# Shaping a minibinder against a Thermoplasmata acetyltransferase

How can one small protein cover a surface that mixes oily side chains with acids and bases? Burying nonpolar groups is generally favorable, but a charge stripped of water needs a partner in return. A site on a GNAT family acetyltransferase from Thermoplasmata poses this problem for a 64-residue minibinder. Nothing here is measured: all structures and effects on binding are a model's predictions.

Target sequence: MEDRADMRLEFIGPDKAEEISEIAFPLFREVYSNVPPDVVEGFLQETQTPEAIRRHMETGLEYAYIVSGGEKAGYVAFGIDDAGMYLSKFYFFKEYRRMGLGSEVLAYVESRAREAGVKTIHLDVNRDNTPAISFYRKHGFVKGEDITFRRVVMRKTLSD

Starting binder: SRRDKPVKVIFRHDGVKYFIYVQGYEKMEETLRKFAKEQNFSEETYKELLVIGEQTFDLILGDQ

A model of the two together, with the target as the first chain:
């Protein structure tokens, strides 16, 4: 196989929790710019502090930078739980969105699920996030149960 | 269950910042209604609080 350097995942450990947190705060303020600031700030303080991120890693979430052409294009977090492979975070920085990288990252996550003997990938999405839902449907995810009024599970069953 | 995760709801009303601790999504409406009664909030203010609660759970449960 010829060497391909257009996308890879760079896995990171608890020593990078501060770096991820510093990335997450402005990222989520932008992503949730239409949500009241107190709600966004509460979410950040609850889930995106270095301490919170270290706890996620300690409970089994694997964090990785998405690297494209030698540059950080975003990050992904995933891990195994009772329902299969949970895709917890999957974000691209603004300048790397709509470049087709999402399909490559998802294929990698599926490969990791297969290696672990896990046959289901699941994630949560806001029911009004039509672009995200469309993307996941294209990749074989189907809608599952509601988590809250606004948030629904999507699942993909992996075949051999 | 992630629905059982305790959540802090932050609500700003008439210059006052409130912190309401909710013991999971299933208890959200009951907790916020009880809080609104204790604060003597109007029905309109309670409805605003409920929207804030739903948005808080949407973010916290969705982006763990």
């Amino acid at each position: 196989m010829e060497d391909r350097a257009d996308m890879r995942l760079e896995f990171i450990g608890p020593d990078k929790a501060e770096e991820i947190s510093e990335i997450a705060f402005p990222l989520f303020r932008e992503v949730y710019s239409n949500v009241p600031p107190d709600v966004v700030e509460g979410f950040l303080q609850e889930t995106q502090t270095p301490e919170a991120i270290r706890r996620h890693m300690e409970t089994g979430l694997e964090y990785a930078y998405i690297v494209s052409g030698g540059e950080k294009a975003g990050y992904v977090a995933f891990g195994i739980d009772d329902a299969g492979m949970y895709l917890s975070k999957f974000y691209f920085f603004k300048e790397y969105r709509r470049m087709g990288l999402g399909s490559e990252v998802l294929a990698y996550v599926e490969s990791r699920a297969r290696e672990a003997g896990v046959k289901t990938i699941h994630l949560d999405v806001n029911r009004d996030n039509t672009p995200a839902i469309s993307f996941y449907r294209k990749h074989g995810f189907v809608k599952g149960e509601d988590i809250t009024f606004r948030r629904v599970v999507m699942r993909k069953t992996l075949s051999d | 269950s992630r629905r059982d995760k305790p959540v802090k709801v932050i609500f700003r009303h008439d210059g006052v910042k409130y912190f309401i601790y909710v013991q999971g999504y299933e208890k959200m409406e009951e907790t916020l209604r009880k809080f609104a009664k204790e604060q003597n909030f109007s029905e309109e203010t309670y409805k605003e609080l409920l929207v804030i609660g739903e948005q808080t759970f949407d973010l916290i449960l969705g982006d763990q």

Mutations are always in the binder. Each variant is built from and compared with the baseline, the best design so far, and its mutations carry forward only if it improves on that design.

## Along the target's 146–150 loop

Does p.Tyr25Thr with p.Asp58Trp make a better, worse or equivalent binder? Binder Tyr25 rests on target Thr148 and hydrogen-bonds to the Phe149 backbone. Binder Asp58 hydrogen-bonds to target Asn126, touches Arg150, and holds Arg151 through a salt bridge and a backbone hydrogen bond.

Result: A worse binder is predicted. Thr25 touches only target Phe149, while Trp58 lies against target Tyr32, Phe149 and Arg151. The new packing may not repay the lost polar bonds, though neither mutation can be blamed alone.

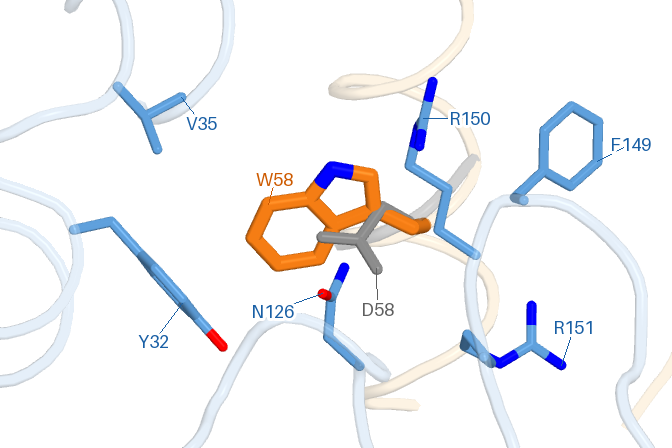
The p.Asp58Trp site near target Tyr32, Phe149 and Arg151, with the old side chain gray, the new one orange and target residues blue. Here and below, any dashes link polar atoms that lie close in one sampled model; the discussion ignores those that don't recur across predictions.

Is p.Asp58Gln harmful or helpful? It replaces the same aspartate, beside target Asn126, Arg150 and Arg151, with a neutral amide.

Result: Harmful, according to the prediction. Gln58 gives up those partners and touches target Phe149 instead. A short, negative side chain probably suits the neighboring arginines better.

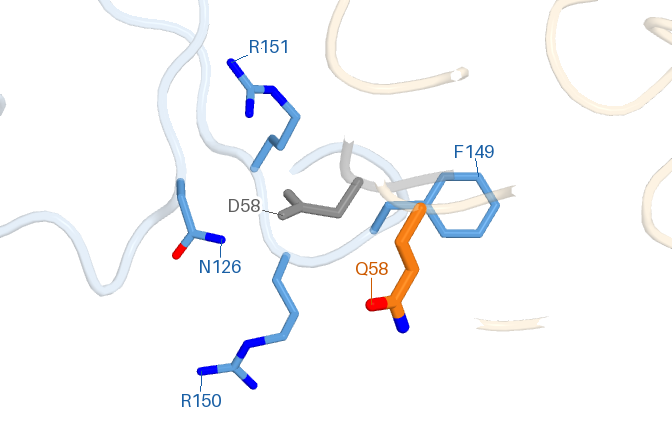
The p.Asp58Gln site with target Asn126, Phe149, Arg150 and Arg151.

## The binder's second helix and tail

How should p.Leu59Phe rank against the baseline? Leu59, in the binder's second helix, nestles among target Tyr32, Val40 and Phe43.

Result: Far below it in predicted binding. The model cannot place this variant reliably, so there are no contacts to interpret. A rigid ring may not fit the space that leucine fills.

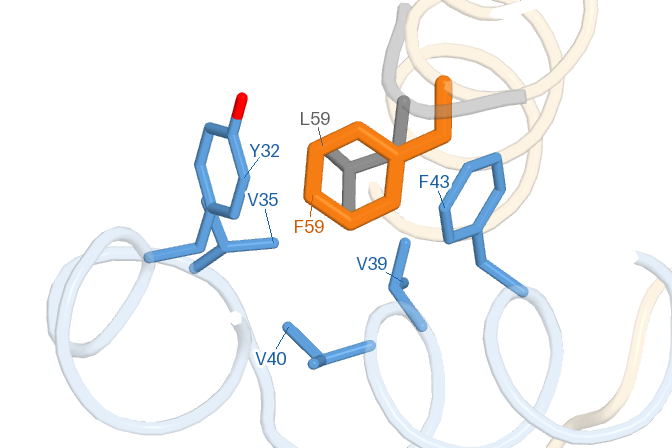
The p.Leu59Phe site with target Tyr32, Val40 and Phe43.

What does p.Gln55Tyr do to binding? Binder Gln55, a helical turn before position 59, only grazes target Pro36 and Val39.

Result: It enhances predicted binding and joins the baseline. Tyr55 lies against target Val35, Pro36, Val39 and Arg150. Its ring likely covers a largely nonpolar patch that glutamine leaves underused.

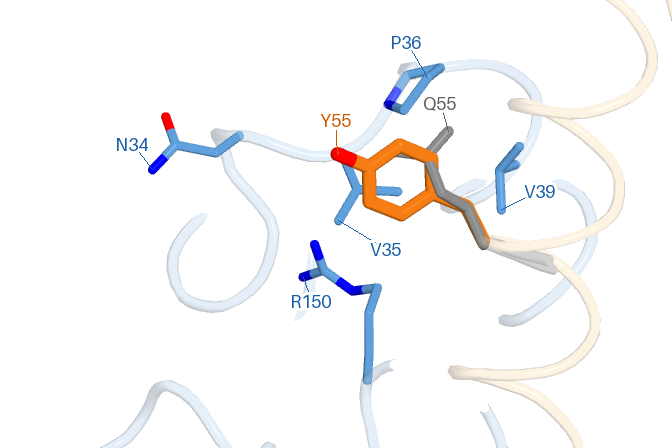
The p.Gln55Tyr site with target Val35, Pro36, Val39 and Arg150.

What would you anticipate from p.Asp63Glu? In the baseline's tail, Asp63 touches target Phe43 and Thr47, hydrogen-bonds to Gln48 and pairs with Lys89.

Result: Essentially no change in computed binding, so aspartate stays. Glu63 keeps the salt bridge to target Lys89, touches Phe28, Tyr32 and Phe43, and hydrogen-bonds to Tyr32 and Tyr91. It seems to exchange one set of contacts for another of similar worth.

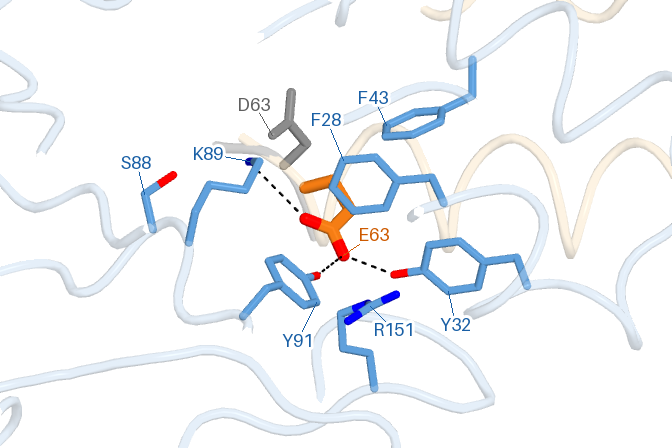
The p.Asp63Glu site with target Phe28, Tyr32, Phe43, Lys89 and Tyr91.

Does the p.Asp58Tyr variant lose or gain affinity? Binder Asp58 now hydrogen-bonds to target Thr148 and forms salt bridges with Arg150 and Arg151, along with its backbone bond to Arg151.

Result: It loses a great deal of predicted affinity. Tyr58 touches target Tyr32, Asn126 and the arginines, and hydrogen-bonds to Asn126, but the salt bridges vanish. Broad packing appears to be a poor substitute for charge here.

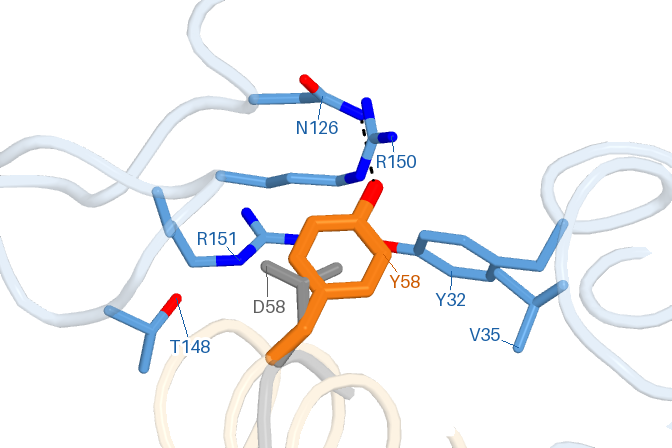
The p.Asp58Tyr site with target Tyr32, Asn126, Arg150 and Arg151.

Is the binder better, worse or equivalent with p.Ile60Asn? Ile60, on its second helix, leans against target Phe43 and Glu46.

Result: Worse, the model suggests. Asn60 still meets target Phe43 but loses Glu46. A polar amide presumably covers this face of the target's helix less well than a hydrocarbon does.

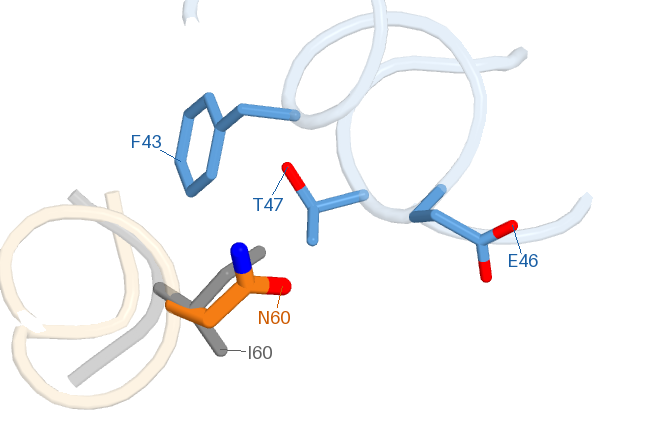
The p.Ile60Asn site with target Phe43, Glu46 and Thr47.

Does p.Leu59Trp help or harm? It puts an indole ring where binder Leu59 meets target Tyr32, Val35, Val40 and Phe43.

Result: It apparently does severe harm to predicted binding, and no trustworthy bound structure emerges. As with phenylalanine, shape may matter more than hydrophobicity alone.

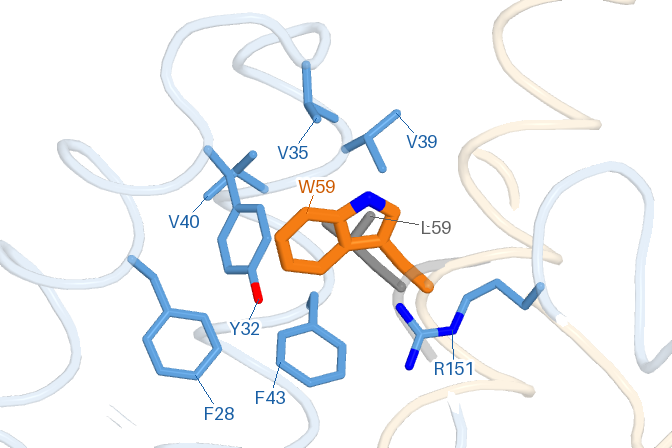
The p.Leu59Trp site with target Tyr32, Val35, Val40 and Phe43.

## The flanks of the interface

Where should p.Tyr25Met rank relative to the baseline? Tyr25, in the binder's first helix, touches target Thr148 and hydrogen-bonds to the Phe149 backbone.

Result: Above it in predicted binding, so Met25 carries forward. Methionine forgoes the hydrogen bond but lies against target Thr148 and Phe149, and binder Met28 and Phe57 also gather on Phe149. Binder Glu54 gains a salt bridge to target Arg150, while binder Asp58 loses its bonds to target Arg151. The flexible side chain may let a nonpolar cluster close around the target's loop.

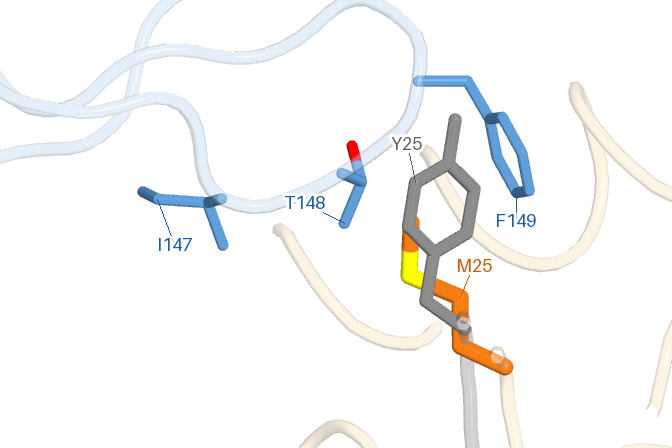
The p.Tyr25Met site with target Ile147, Thr148 and Phe149.

How do p.Ile52Trp and p.Asp63Glu together affect binding? Ile52, in the binder's second helix, touches target Pro36 and Val39. Binder Asp63 touches target Phe43 and pairs with Lys89.

Result: They enhance modelled binding, and both enter the baseline. Trp52 spans target Pro36, Asp38 and Val39, and binder Lys17 gains a salt bridge to that aspartate. Glu63 hydrogen-bonds to target Tyr32 and Tyr91 and pairs with Lys89 and Arg151. Since p.Asp63Glu alone is neutral on an earlier baseline, the broad indole may be the larger contributor, but no variant isolates it.

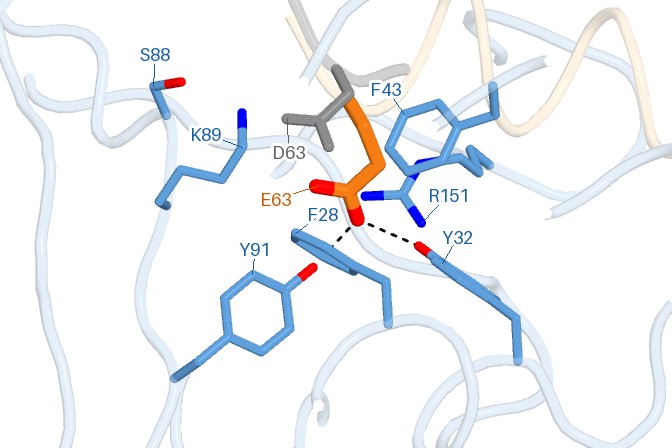
The p.Asp63Glu site in the double variant, with target Tyr32, Lys89, Tyr91 and Arg151.

If you tried p.Glu63Val, what would you expect? Binder Glu63 makes the polar bonds just described and rests against target Tyr32 and Phe43.

Result: Essentially no predicted change, and glutamate stays. Val63 touches target Tyr32, Phe43 and Arg151 without any polar bonds. Glutamate's bonds may do little more than repay the cost of taking its charge out of water.

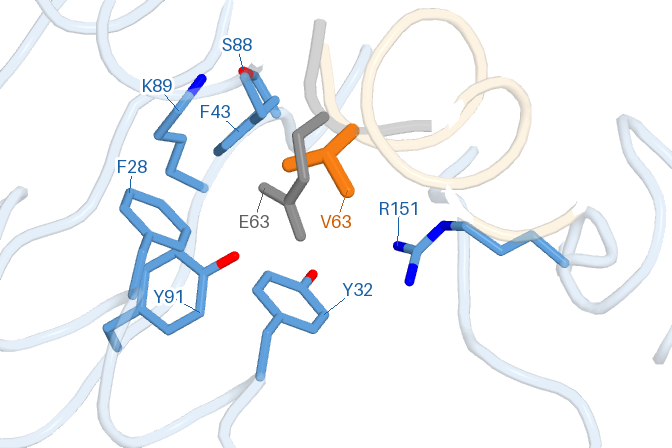
The p.Glu63Val site with target Tyr32, Phe43, Lys89 and Arg151.

## The contact faces of both binder helices

Is affinity lost or gained with p.Leu59Ala? A methyl group replaces the side chain that reaches target Tyr32, Val40 and Phe43.

Result: Predicted affinity falls sharply. Ala59 reaches only target Phe43, probably leaving a hollow. Together with the aromatic variants, this suggests a pocket closely matched to leucine.

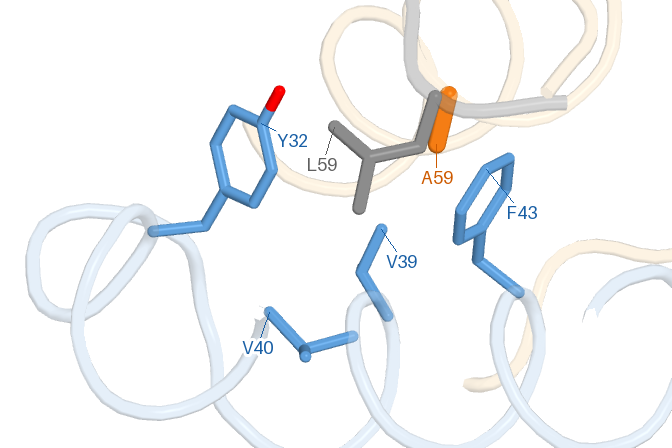
The p.Leu59Ala site with target Tyr32, Val40 and Phe43.

Would you judge p.Met25Ser better, worse or equivalent? Binder Met25 lies across target Thr148 and Phe149.

Result: The model gives a worse binder. Ser25 keeps target Phe149 but loses Thr148. Serine is likely too short and polar to cover this stretch of loop.

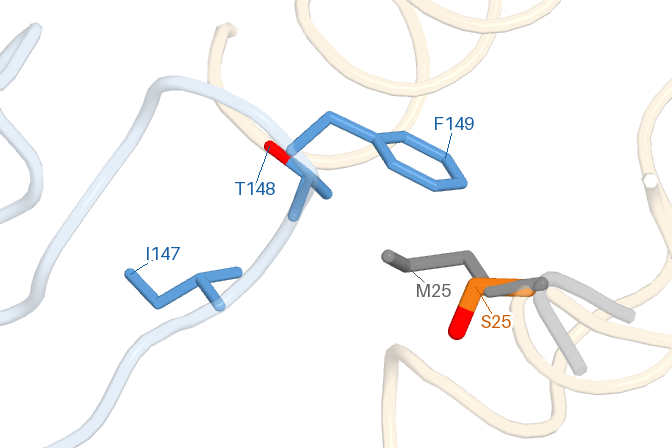
The p.Met25Ser site with target Ile147, Thr148 and Phe149.

Is combining p.Tyr55Phe and p.Leu59Tyr harmful or helpful? Binder Tyr55 touches target Val35, Pro36 and Arg150, and binder Leu59 touches target Tyr32, Val40 and Phe43.

Result: Very harmful, by the model's estimate. Phe55 keeps the same partners, whereas Tyr59 trades target Val40 for Val35 and hydrogen-bonds to Asn126. The single mutations at binder position 59 make it the likelier cause, although this pair does not separate the effects.

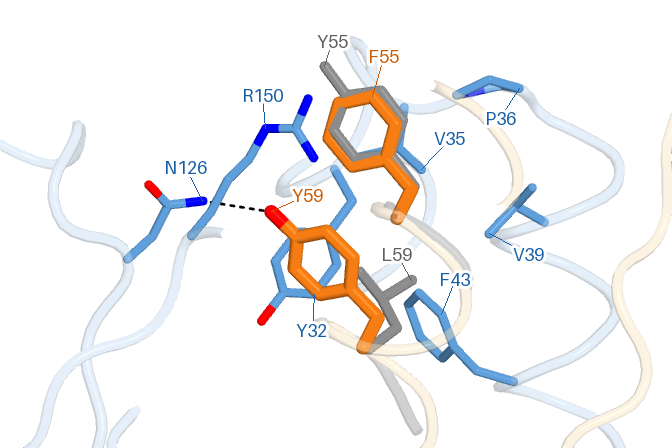
The p.Tyr55Phe and p.Leu59Tyr sites with target Tyr32, Val35, Pro36, Phe43 and Asn126.

How should p.Thr56Val with p.Asp58Val rank? Binder Thr56 just brushes target Val39. Binder Asp58 hydrogen-bonds to target Thr148 and the backbone of Phe149 and Arg150, and pairs with the Arg150 charge.

Result: Far below the baseline in predicted binding, with no dependable placement on the target. Valine's side chain cannot make aspartate's polar bonds, which is a plausible cause, but p.Thr56Val may also contribute.

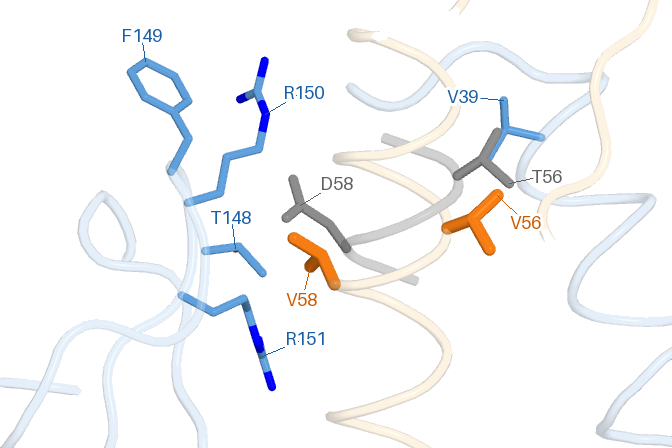
The p.Asp58Val and p.Thr56Val sites with target Val39, Thr148, Phe149 and Arg150.

What happens to binding with p.Gly62Asp? Gly62 ends the binder's second helix and makes a backbone hydrogen bond to target Arg151.

Result: Predicted binding is greatly impaired, and the model settles on no convincing complex. There may be no room for a side chain, or the new charge may be repelled by target Glu46 or Asp124.

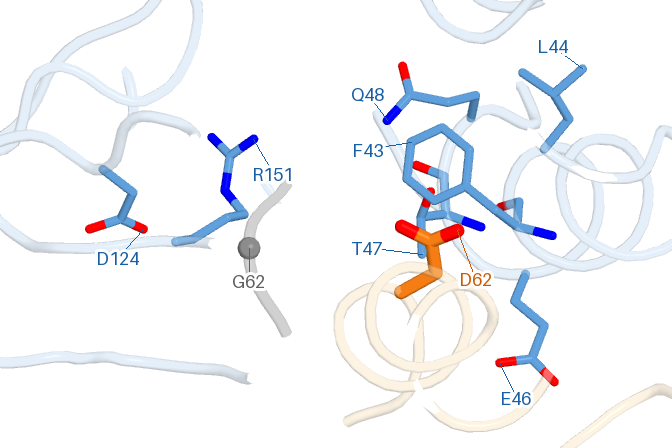
The p.Gly62Asp variant laid onto the baseline's pose, with target Phe43, Glu46, Asp124 and Arg151.

What outcome would you anticipate from p.Met25Thr with p.Tyr55Val? Binder Met25 covers target Thr148 and Phe149, and binder Tyr55 covers target Val35, Pro36 and Arg150.

Result: A decline in computed binding. Thr25 retains only target Phe149, Val55 touches target Val35 and Val39, and binder Asp58 loses its salt bridge to target Arg150. These short, branched residues may lack reach, though their separate shares are unknown.

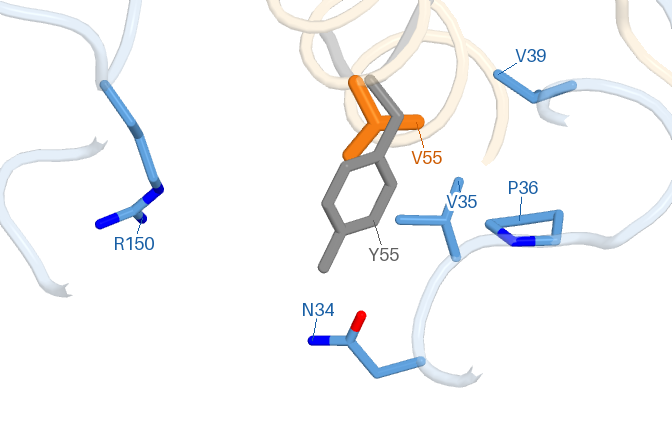
The p.Tyr55Val site with target Val35, Pro36, Val39 and Arg150.

Does the binder lose or gain affinity with p.Arg3Ser and p.Asp58Gln? Arg3, in its opening loop, hydrogen-bonds to the backbone of target Ile147. Binder Asp58 bonds to target Thr148, Phe149 and Arg150.

Result: A large loss is predicted. Ser3 makes no lasting contact. Gln58 hydrogen-bonds to target Asn126 and touches Arg150 and Arg151, without aspartate's bonds to the loop. Glutamine is also unfavorable alone in the starting design, but the role of p.Arg3Ser remains unresolved.

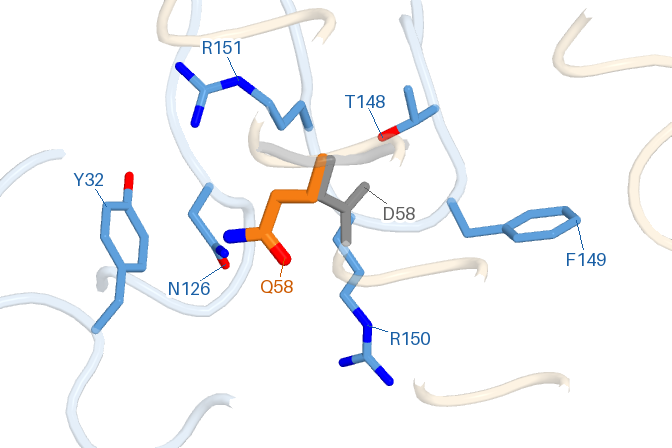
The p.Asp58Gln site with target Asn126, Thr148, Arg150 and Arg151.

Does p.Tyr55Leu give a better, worse or equivalent binder? It replaces the ring lying on target Val35, Pro36 and Arg150 with an aliphatic chain.

Result: Equivalent in the prediction, so tyrosine stays. Leu55 touches the same target residues, suggesting that nonpolar reach matters more here than a ring or a hydroxyl.

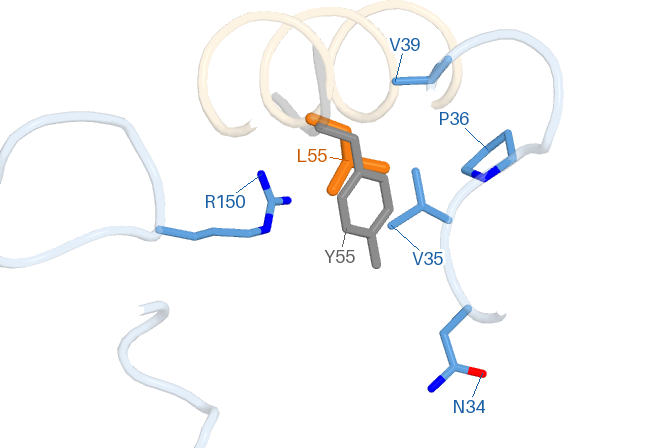
The p.Tyr55Leu site with target Val35, Pro36 and Arg150.

## The whole interface

The best design carries p.Tyr25Met, p.Ile52Trp, p.Gln55Tyr and p.Asp63Glu. Its predicted binding is far better than the starting binder's, and its interface is modelled with confidence.

Final binder: SRRDKPVKVIFRHDGVKYFIYVQGMEKMEETLRKFAKEQNFSEETYKELLVWGEYTFDLILGEQ

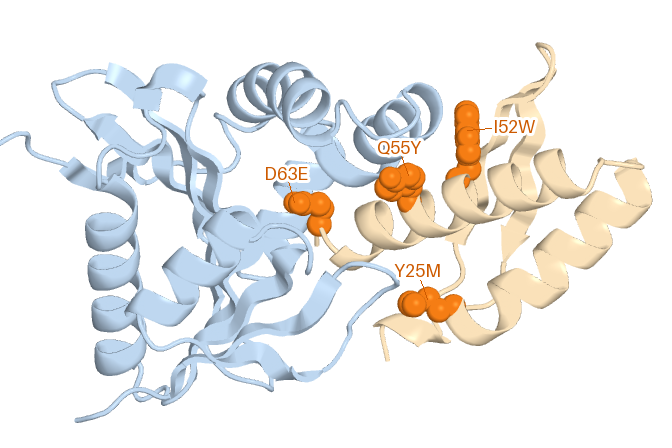
The final complex, with the target pale blue, the binder pale orange and side chains that differ from the start as orange spheres.

The predictions favor an interface carried by the binder's second helix. Binder Leu59 fits among target Tyr32, Val40 and Phe43, while binder Asp58 offers a compact negative charge to the target's loop around Arg150. Nearby in the binder, nonpolar Ile60 is preferred to asparagine, and Gly62 strongly to aspartate.

Around this core, they favor nonpolar side chains with enough reach: methionine at binder position 25 against target Thr148 and Phe149, tyrosine or leucine at 55 over target Val35 and Pro36, and possibly tryptophan at 52. Binder position 63 is tolerant, accepting aspartate, glutamate or valine.

They argue against aromatic residues or alanine at binder position 59, removing the charge at 58, adding an acid at 62, and short polar residues at 25 or 60. Extra hydrogen bonds alone are no guarantee of better predicted binding.